Design review of a minibinder against a Bacteroidota DUF1987 domain-containing protein

The binder covers a loop and neighbouring helical surfaces on its target, a DUF1987 domain-containing protein from Bacteroidota, where aromatic and small nonpolar residues lie among charged ones. All structures and outcomes here are computed predictions, untested by experiment.

Target sequence: MSDLKTSEKLVIEPTFTTPEIIFDPSNNRFFIGGNSYPENSLKFYSPVLAWLEQFVQRHTPRPEPLVLEVKLEYFNTSTAKVLLDLFRHFEALHEKGQPVQIRWVYLQEDTEMEDAGLDYQAAVKVPFELVPINDPEA

Starting binder: VNNDNRPFTRFDLLLIIFEYDYSDYFREHGIDIAAELNEAVAGLPTEAEKEAYLRAYIARFEAAVQ

A model of the two together, with the target as the first chain:
């Protein structure tokens, strides 16, 4: 039986070194948060990218925006490359006619995370909002 | 650097994005652009100067490839 990956949600629980991931199209929730410095980034992220590719291929555009929330406290070089891959998948959705937005959520005093957000915002071709917060639980 | 516990520099992120966006070009021409640009900026004393060098390089590169 061939699974319909895009009709099922993807949920990955966080660890000290890997983020929480929730990709749930039925509830319009797309989230990655926590820490990301996996020992093997390809092994950790390959199923995530595979899920997104299937979702993009099968998705029928609708007027409601798809919003990816990125709330990372820390990430390393290999994660930086993966984030760009993730954003390119959302760009592909946008090219198919799906409204999309990316929200970059960071502690307001974290100037390094703010600078990273600004740099992705300049490079990514969909609406990309920087969202400073005071409280990591907000 | 895959093993550090904090975000890399702004120069590093800009270089990652540049290498990604033109990866077919660099692979086709056998260019390790990350190694070349890290070497080119190694003598610059500040991160701001390294960032400025990279931004100027990218602008010239993009103009040249149309």

Initially, binder Phe8, in a loop, rests against target Phe75, Thr77 and Ala80. The binder's first helix supplies nonpolar packing, flanked by salt bridges from Arg10 to target Asp115 and Asp119, and from Asp21 to target Arg88. Each candidate edits the working design, the best binder so far, and replaces it only by ranking better.

1. Asn2Gln with Tyr20Gln is predicted to be neutral. Binder position 2, in the loop, loses only a glancing contact. On the first helix, Gln20 keeps tyrosine's packing against target Leu84 and hydrogen bond to Asp85, and adds one to Arg88, suggesting that the ring is dispensable.

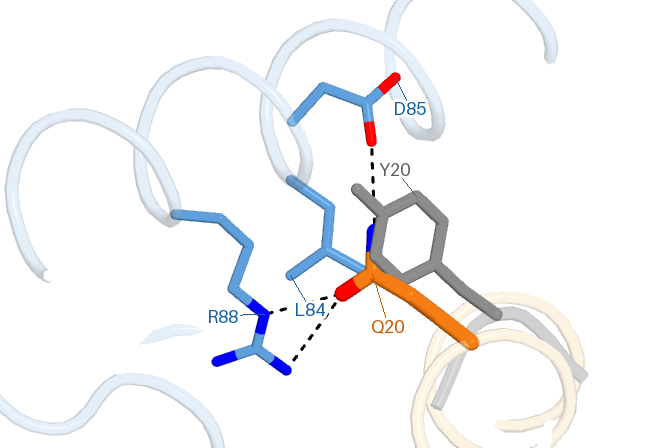
Tyr20Gln is shown with target Leu84, Asp85 and Arg88, with the old side chain gray, the new one orange and target residues blue. These views use one predicted model apiece and draw its polar contacts as dashes; only those that persist from model to model count as bonds in the text.

2. Arg6Asn with Tyr20Phe ranks about the same as the working design. Binder Asn6 only brushes target Tyr74. Phe20 still lies against target Leu84, Asp85 and Arg88, so the lost hydroxyl bond to Asp85 appears to matter little.

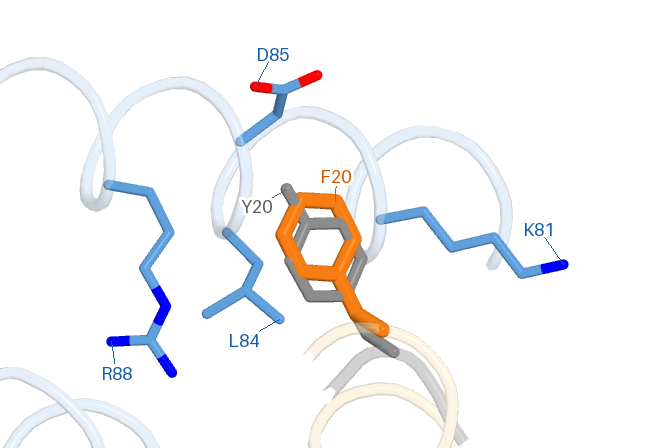
Tyr20Phe is shown with target Lys81, Leu84, Asp85 and Arg88.

3. Phe8Pro ranks better and enters the working design. Proline keeps contact with target Phe75 and Thr77, exchanging Ala80 for Asn76. Nearby, binder Asp4 and Asn5 gain backbone hydrogen bonds to target Asn76 and Tyr74, respectively. A compact side chain may let the two loops settle closer together.

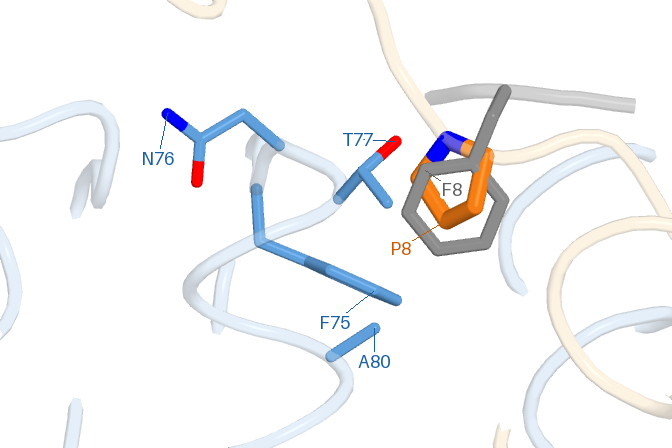
Phe8Pro appears beside target Phe75, Asn76, Thr77 and Ala80.

4. Glu39Arg leaves the ranking essentially unchanged. This charge reversal sits on the binder's second helix, where neither side chain engages the target consistently.

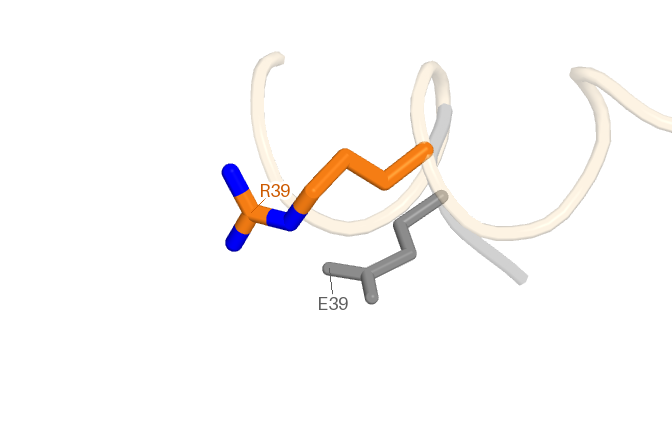
Glu39Arg is shown with no target residue near enough to draw.

5. Pro8Val is predicted to be neutral, so proline stays. Valine retains packing against target Phe75 and Thr77, though not Asn76, while binder Asp4 trades packing on target Thr77 for a hydrogen bond. Compact nonpolar shape seems more important here than proline's ring.

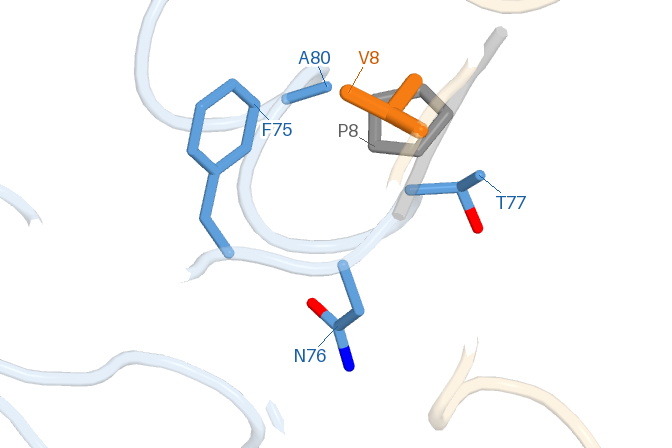
Pro8Val is shown with target Phe75, Asn76, Thr77 and Ala80.

6. Ile17Leu with Tyr20Phe brings a large predicted loss. On the binder's first helix, Leu17 keeps target Leu84 and Ala123 and adds Asp119, while Phe20 loses target Asp85. Because Tyr20Phe is tolerated in candidate 2, suspicion falls on the altered branching at position 17, although that edit is not isolated.

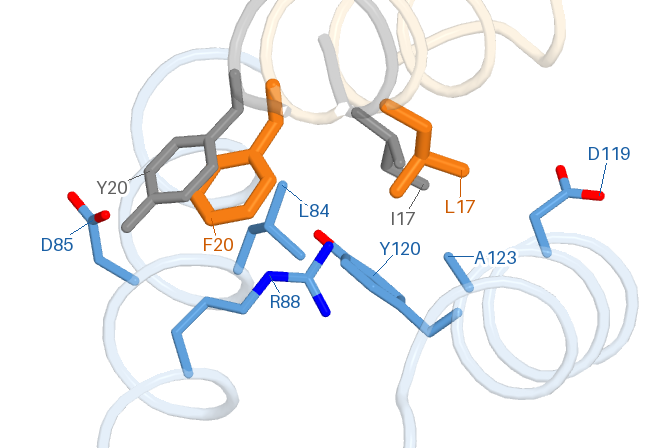
Ile17Leu and Tyr20Phe appear with target Leu84, Asp85, Arg88, Asp119, Tyr120 and Ala123.

7. Pro7Tyr with Ile17His ranks far worse. Binder Tyr7 reaches beyond target Tyr74 to Glu112 and Met113, and His17 adds target Asp119 and Tyr120. Meanwhile, binder Leu13 loses target Asp119, and Tyr20 its hydrogen bond to target Asp85. A looser loop or a polar ring against nonpolar surface could outweigh the added contacts.

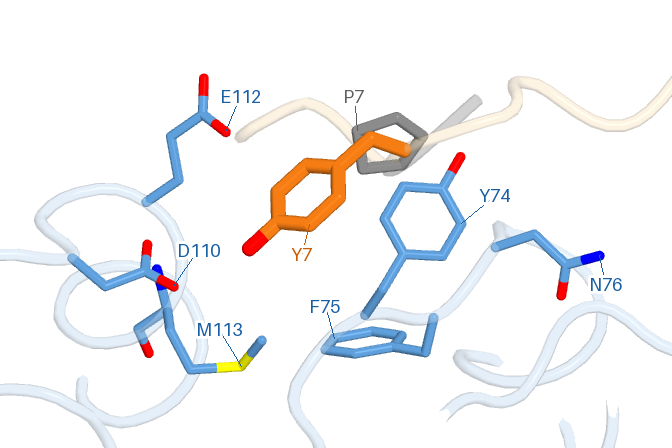
Pro7Tyr is shown with target Tyr74, Phe75, Asn76, Asp110, Glu112 and Met113.

8. Arg10Lys with Tyr20His is predicted to be deleterious. Lysine pairs only with target Asp119, whereas arginine's broad guanidinium group also reaches Asp115. Binder His20 preserves the hydrogen bond to target Asp85, making the missing salt bridge the likelier, though unproven, cause.

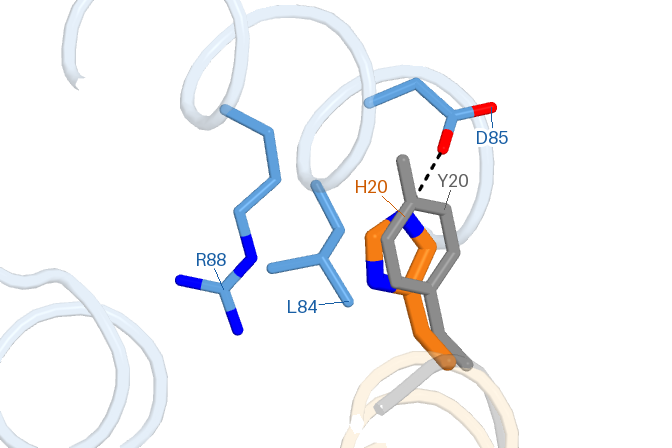
Tyr20His appears beside target Leu84, Asp85 and Arg88.

9. Asn5Asp with Leu54Ile gives a predicted gain, and both edits are carried forward. Binder Asp5 keeps the backbone hydrogen bond to target Tyr74, and position 54, on the third helix, remains without steady target contact. Binder Arg6 gains a backbone hydrogen bond to target Thr77, and Pro8 reaches target Ala80. The loop may sit better, but neither edit can be credited alone.

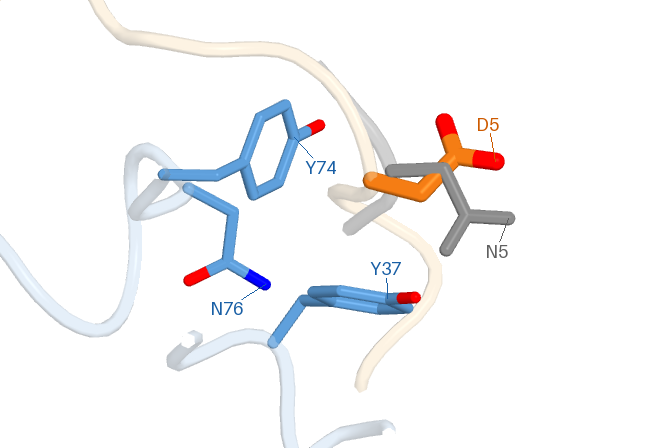
Asn5Asp is shown with target Tyr37, Tyr74 and Asn76.

10. Pro8Asn ranks far worse. Packing against target Phe75, Asn76, Thr77 and Ala80 disappears at this position, as does backbone bonding between binder Arg6 and target Thr77. A polar amide apparently suits this patch poorly and unsettles the adjoining loop.

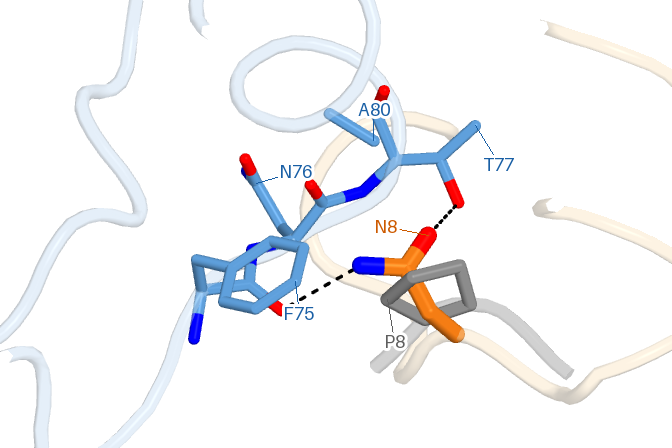
Pro8Asn appears with target Phe75, Asn76, Thr77 and Ala80.

11. Arg10Leu is predicted to be strongly deleterious. Leucine still touches target Asp115 but, being uncharged, forms neither of the salt bridges to Asp115 and Asp119. This single edit points to charge pairing as arginine's main contribution.

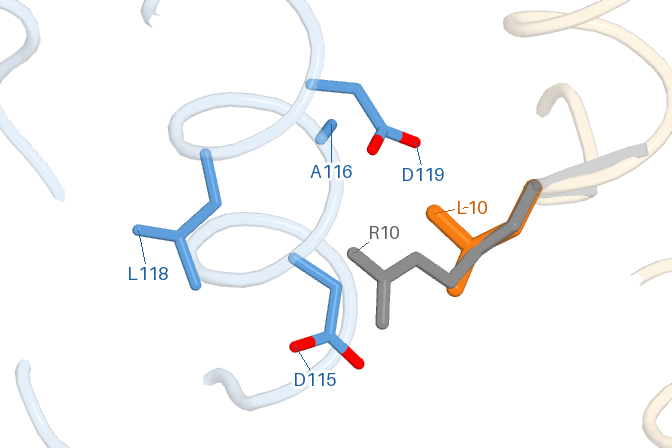
Arg10Leu is shown with target Asp115, Ala116, Leu118 and Asp119.

12. Leu13Trp produces a large predicted loss. On the first helix, tryptophan keeps leucine's contacts with target Ala116, Asp119 and Tyr120 and extends to Phe75 and Ala80. However, binder Arg10 loses its salt bridge to target Asp115, and Ile17 leaves target Leu84. The bulky indole probably displaces its neighbours.

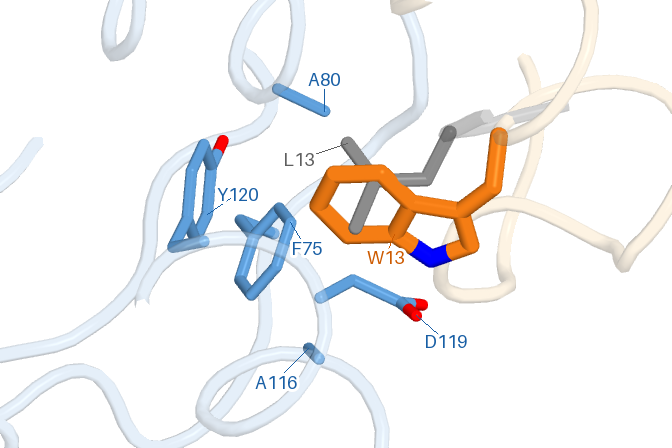
Leu13Trp appears among target Phe75, Ala80, Ala116, Asp119 and Tyr120.

13. Pro8Leu with Asp21Glu ranks worse. Binder Leu8 holds only target Phe75 and Thr77, and the loop loses backbone hydrogen bonds to target Tyr74 and Thr77. The longer Glu21 touches target Ala123 instead of pairing with Arg88. Either disruption could account for the result.

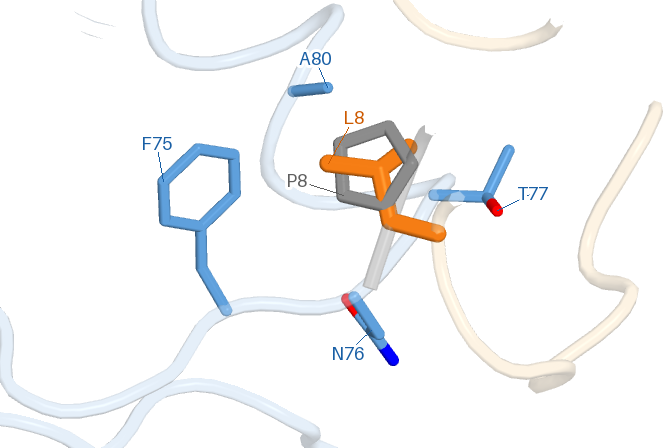
Pro8Leu is shown with target Phe75, Asn76, Thr77 and Ala80.

14. Tyr20Asp is predicted to be beneficial and joins the working design. Aspartate stays against target Leu84 and forms a salt bridge with Arg88, while binder Ile16 gains target Ala80. The new charge pair plausibly outweighs both the lost hydrogen bond to target Asp85 and that residue's nearby negative charge.

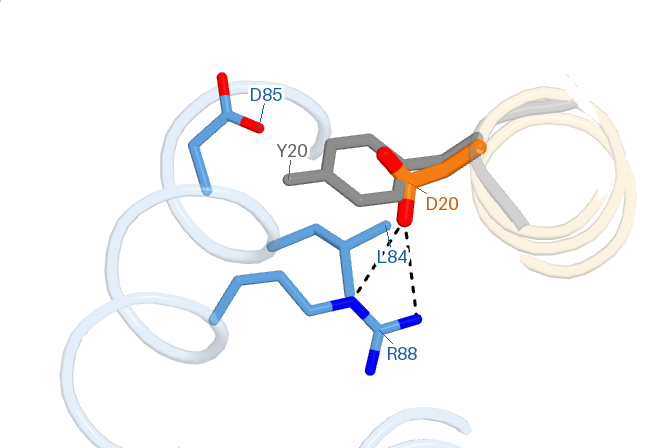
Tyr20Asp appears beside target Leu84, Asp85 and Arg88.

15. Arg10Lys with Ile17Thr ranks far worse. Lysine again misses target Asp115, while the smaller, more polar threonine still meets target Ala123. Binder Arg6 also loses its backbone bonding to target Thr77, and binder Arg55 its salt bridge to target Asp119. Each edit's share is unresolved.

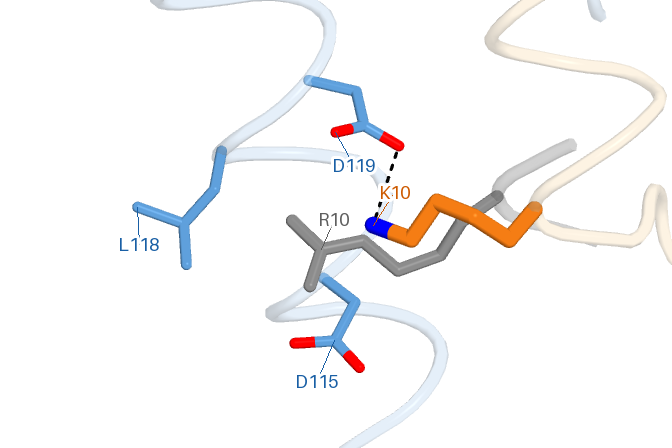
Arg10Lys is shown with target Asp115, Leu118 and Asp119.

16. Arg6His with Arg10Val gives a large predicted loss. Binder His6 preserves the hydrogen bonds to target Thr77, which use the binder's backbone. Short, uncharged Val10 only grazes target Asp115 and Asp119, so the lost salt bridges are the probable cause, as with Arg10Leu.

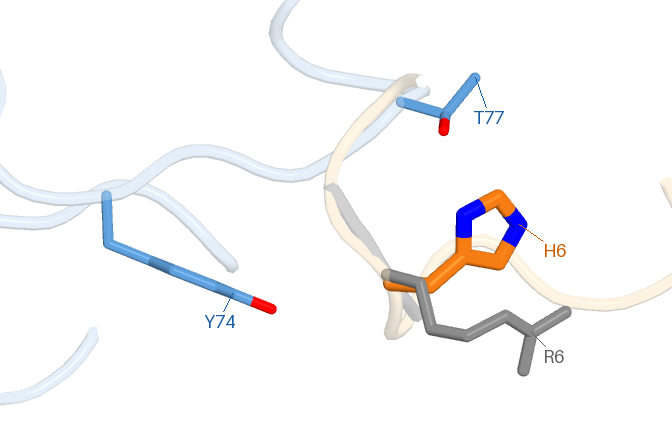
Arg6His appears beside target Tyr74 and Thr77.

The best design overall is candidate 14, which carries Asn5Asp, Phe8Pro, Tyr20Asp and Leu54Ile. It ranks far better than the start, and its interface is predicted with confidence.

Final binder: VNNDDRPPTRFDLLLIIFEDDYSDYFREHGIDIAAELNEAVAGLPTEAEKEAYIRAYIARFEAAVQ

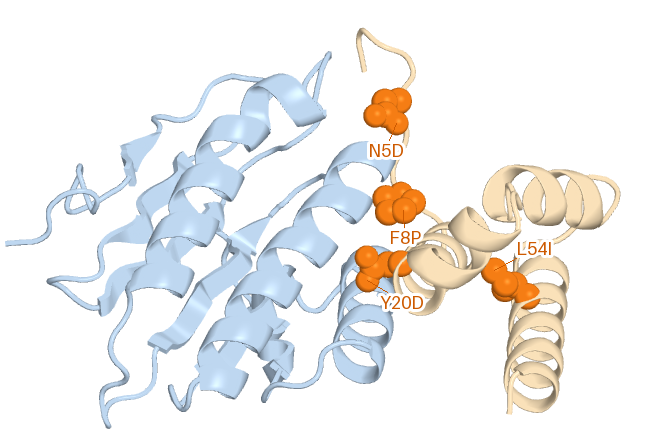
The whole final complex shows the target in pale blue and the binder in pale orange, with side chains that differ from the start as orange spheres.

On this target, the predictions favor a binder loop with a compact nonpolar residue at position 8, proline or valine, against target Phe75 and Thr77. Around it in the final model, the backbone of binder Arg6 bonds to target Thr77, and binder Asp5 hydrogen-bonds to target Asn76 and Ser78.

Along the first helix, they favor complementary charges flanking moderately sized aliphatic side chains. Binder Arg10 spans target Asp115 and Asp119, and binder Asp20 and Asp21 pair with target Arg88. Between them, Leu13 fits against target Ala116 and Tyr120, Ile16 against target Ala80 and Lys81, and Ile17 against target Ala123.

The predictions argue against asparagine at binder position 8, replacing Arg10, and tryptophan's bulk at position 13. Ile17 and Asp21 also look worth keeping, though the evidence for both comes only from paired edits.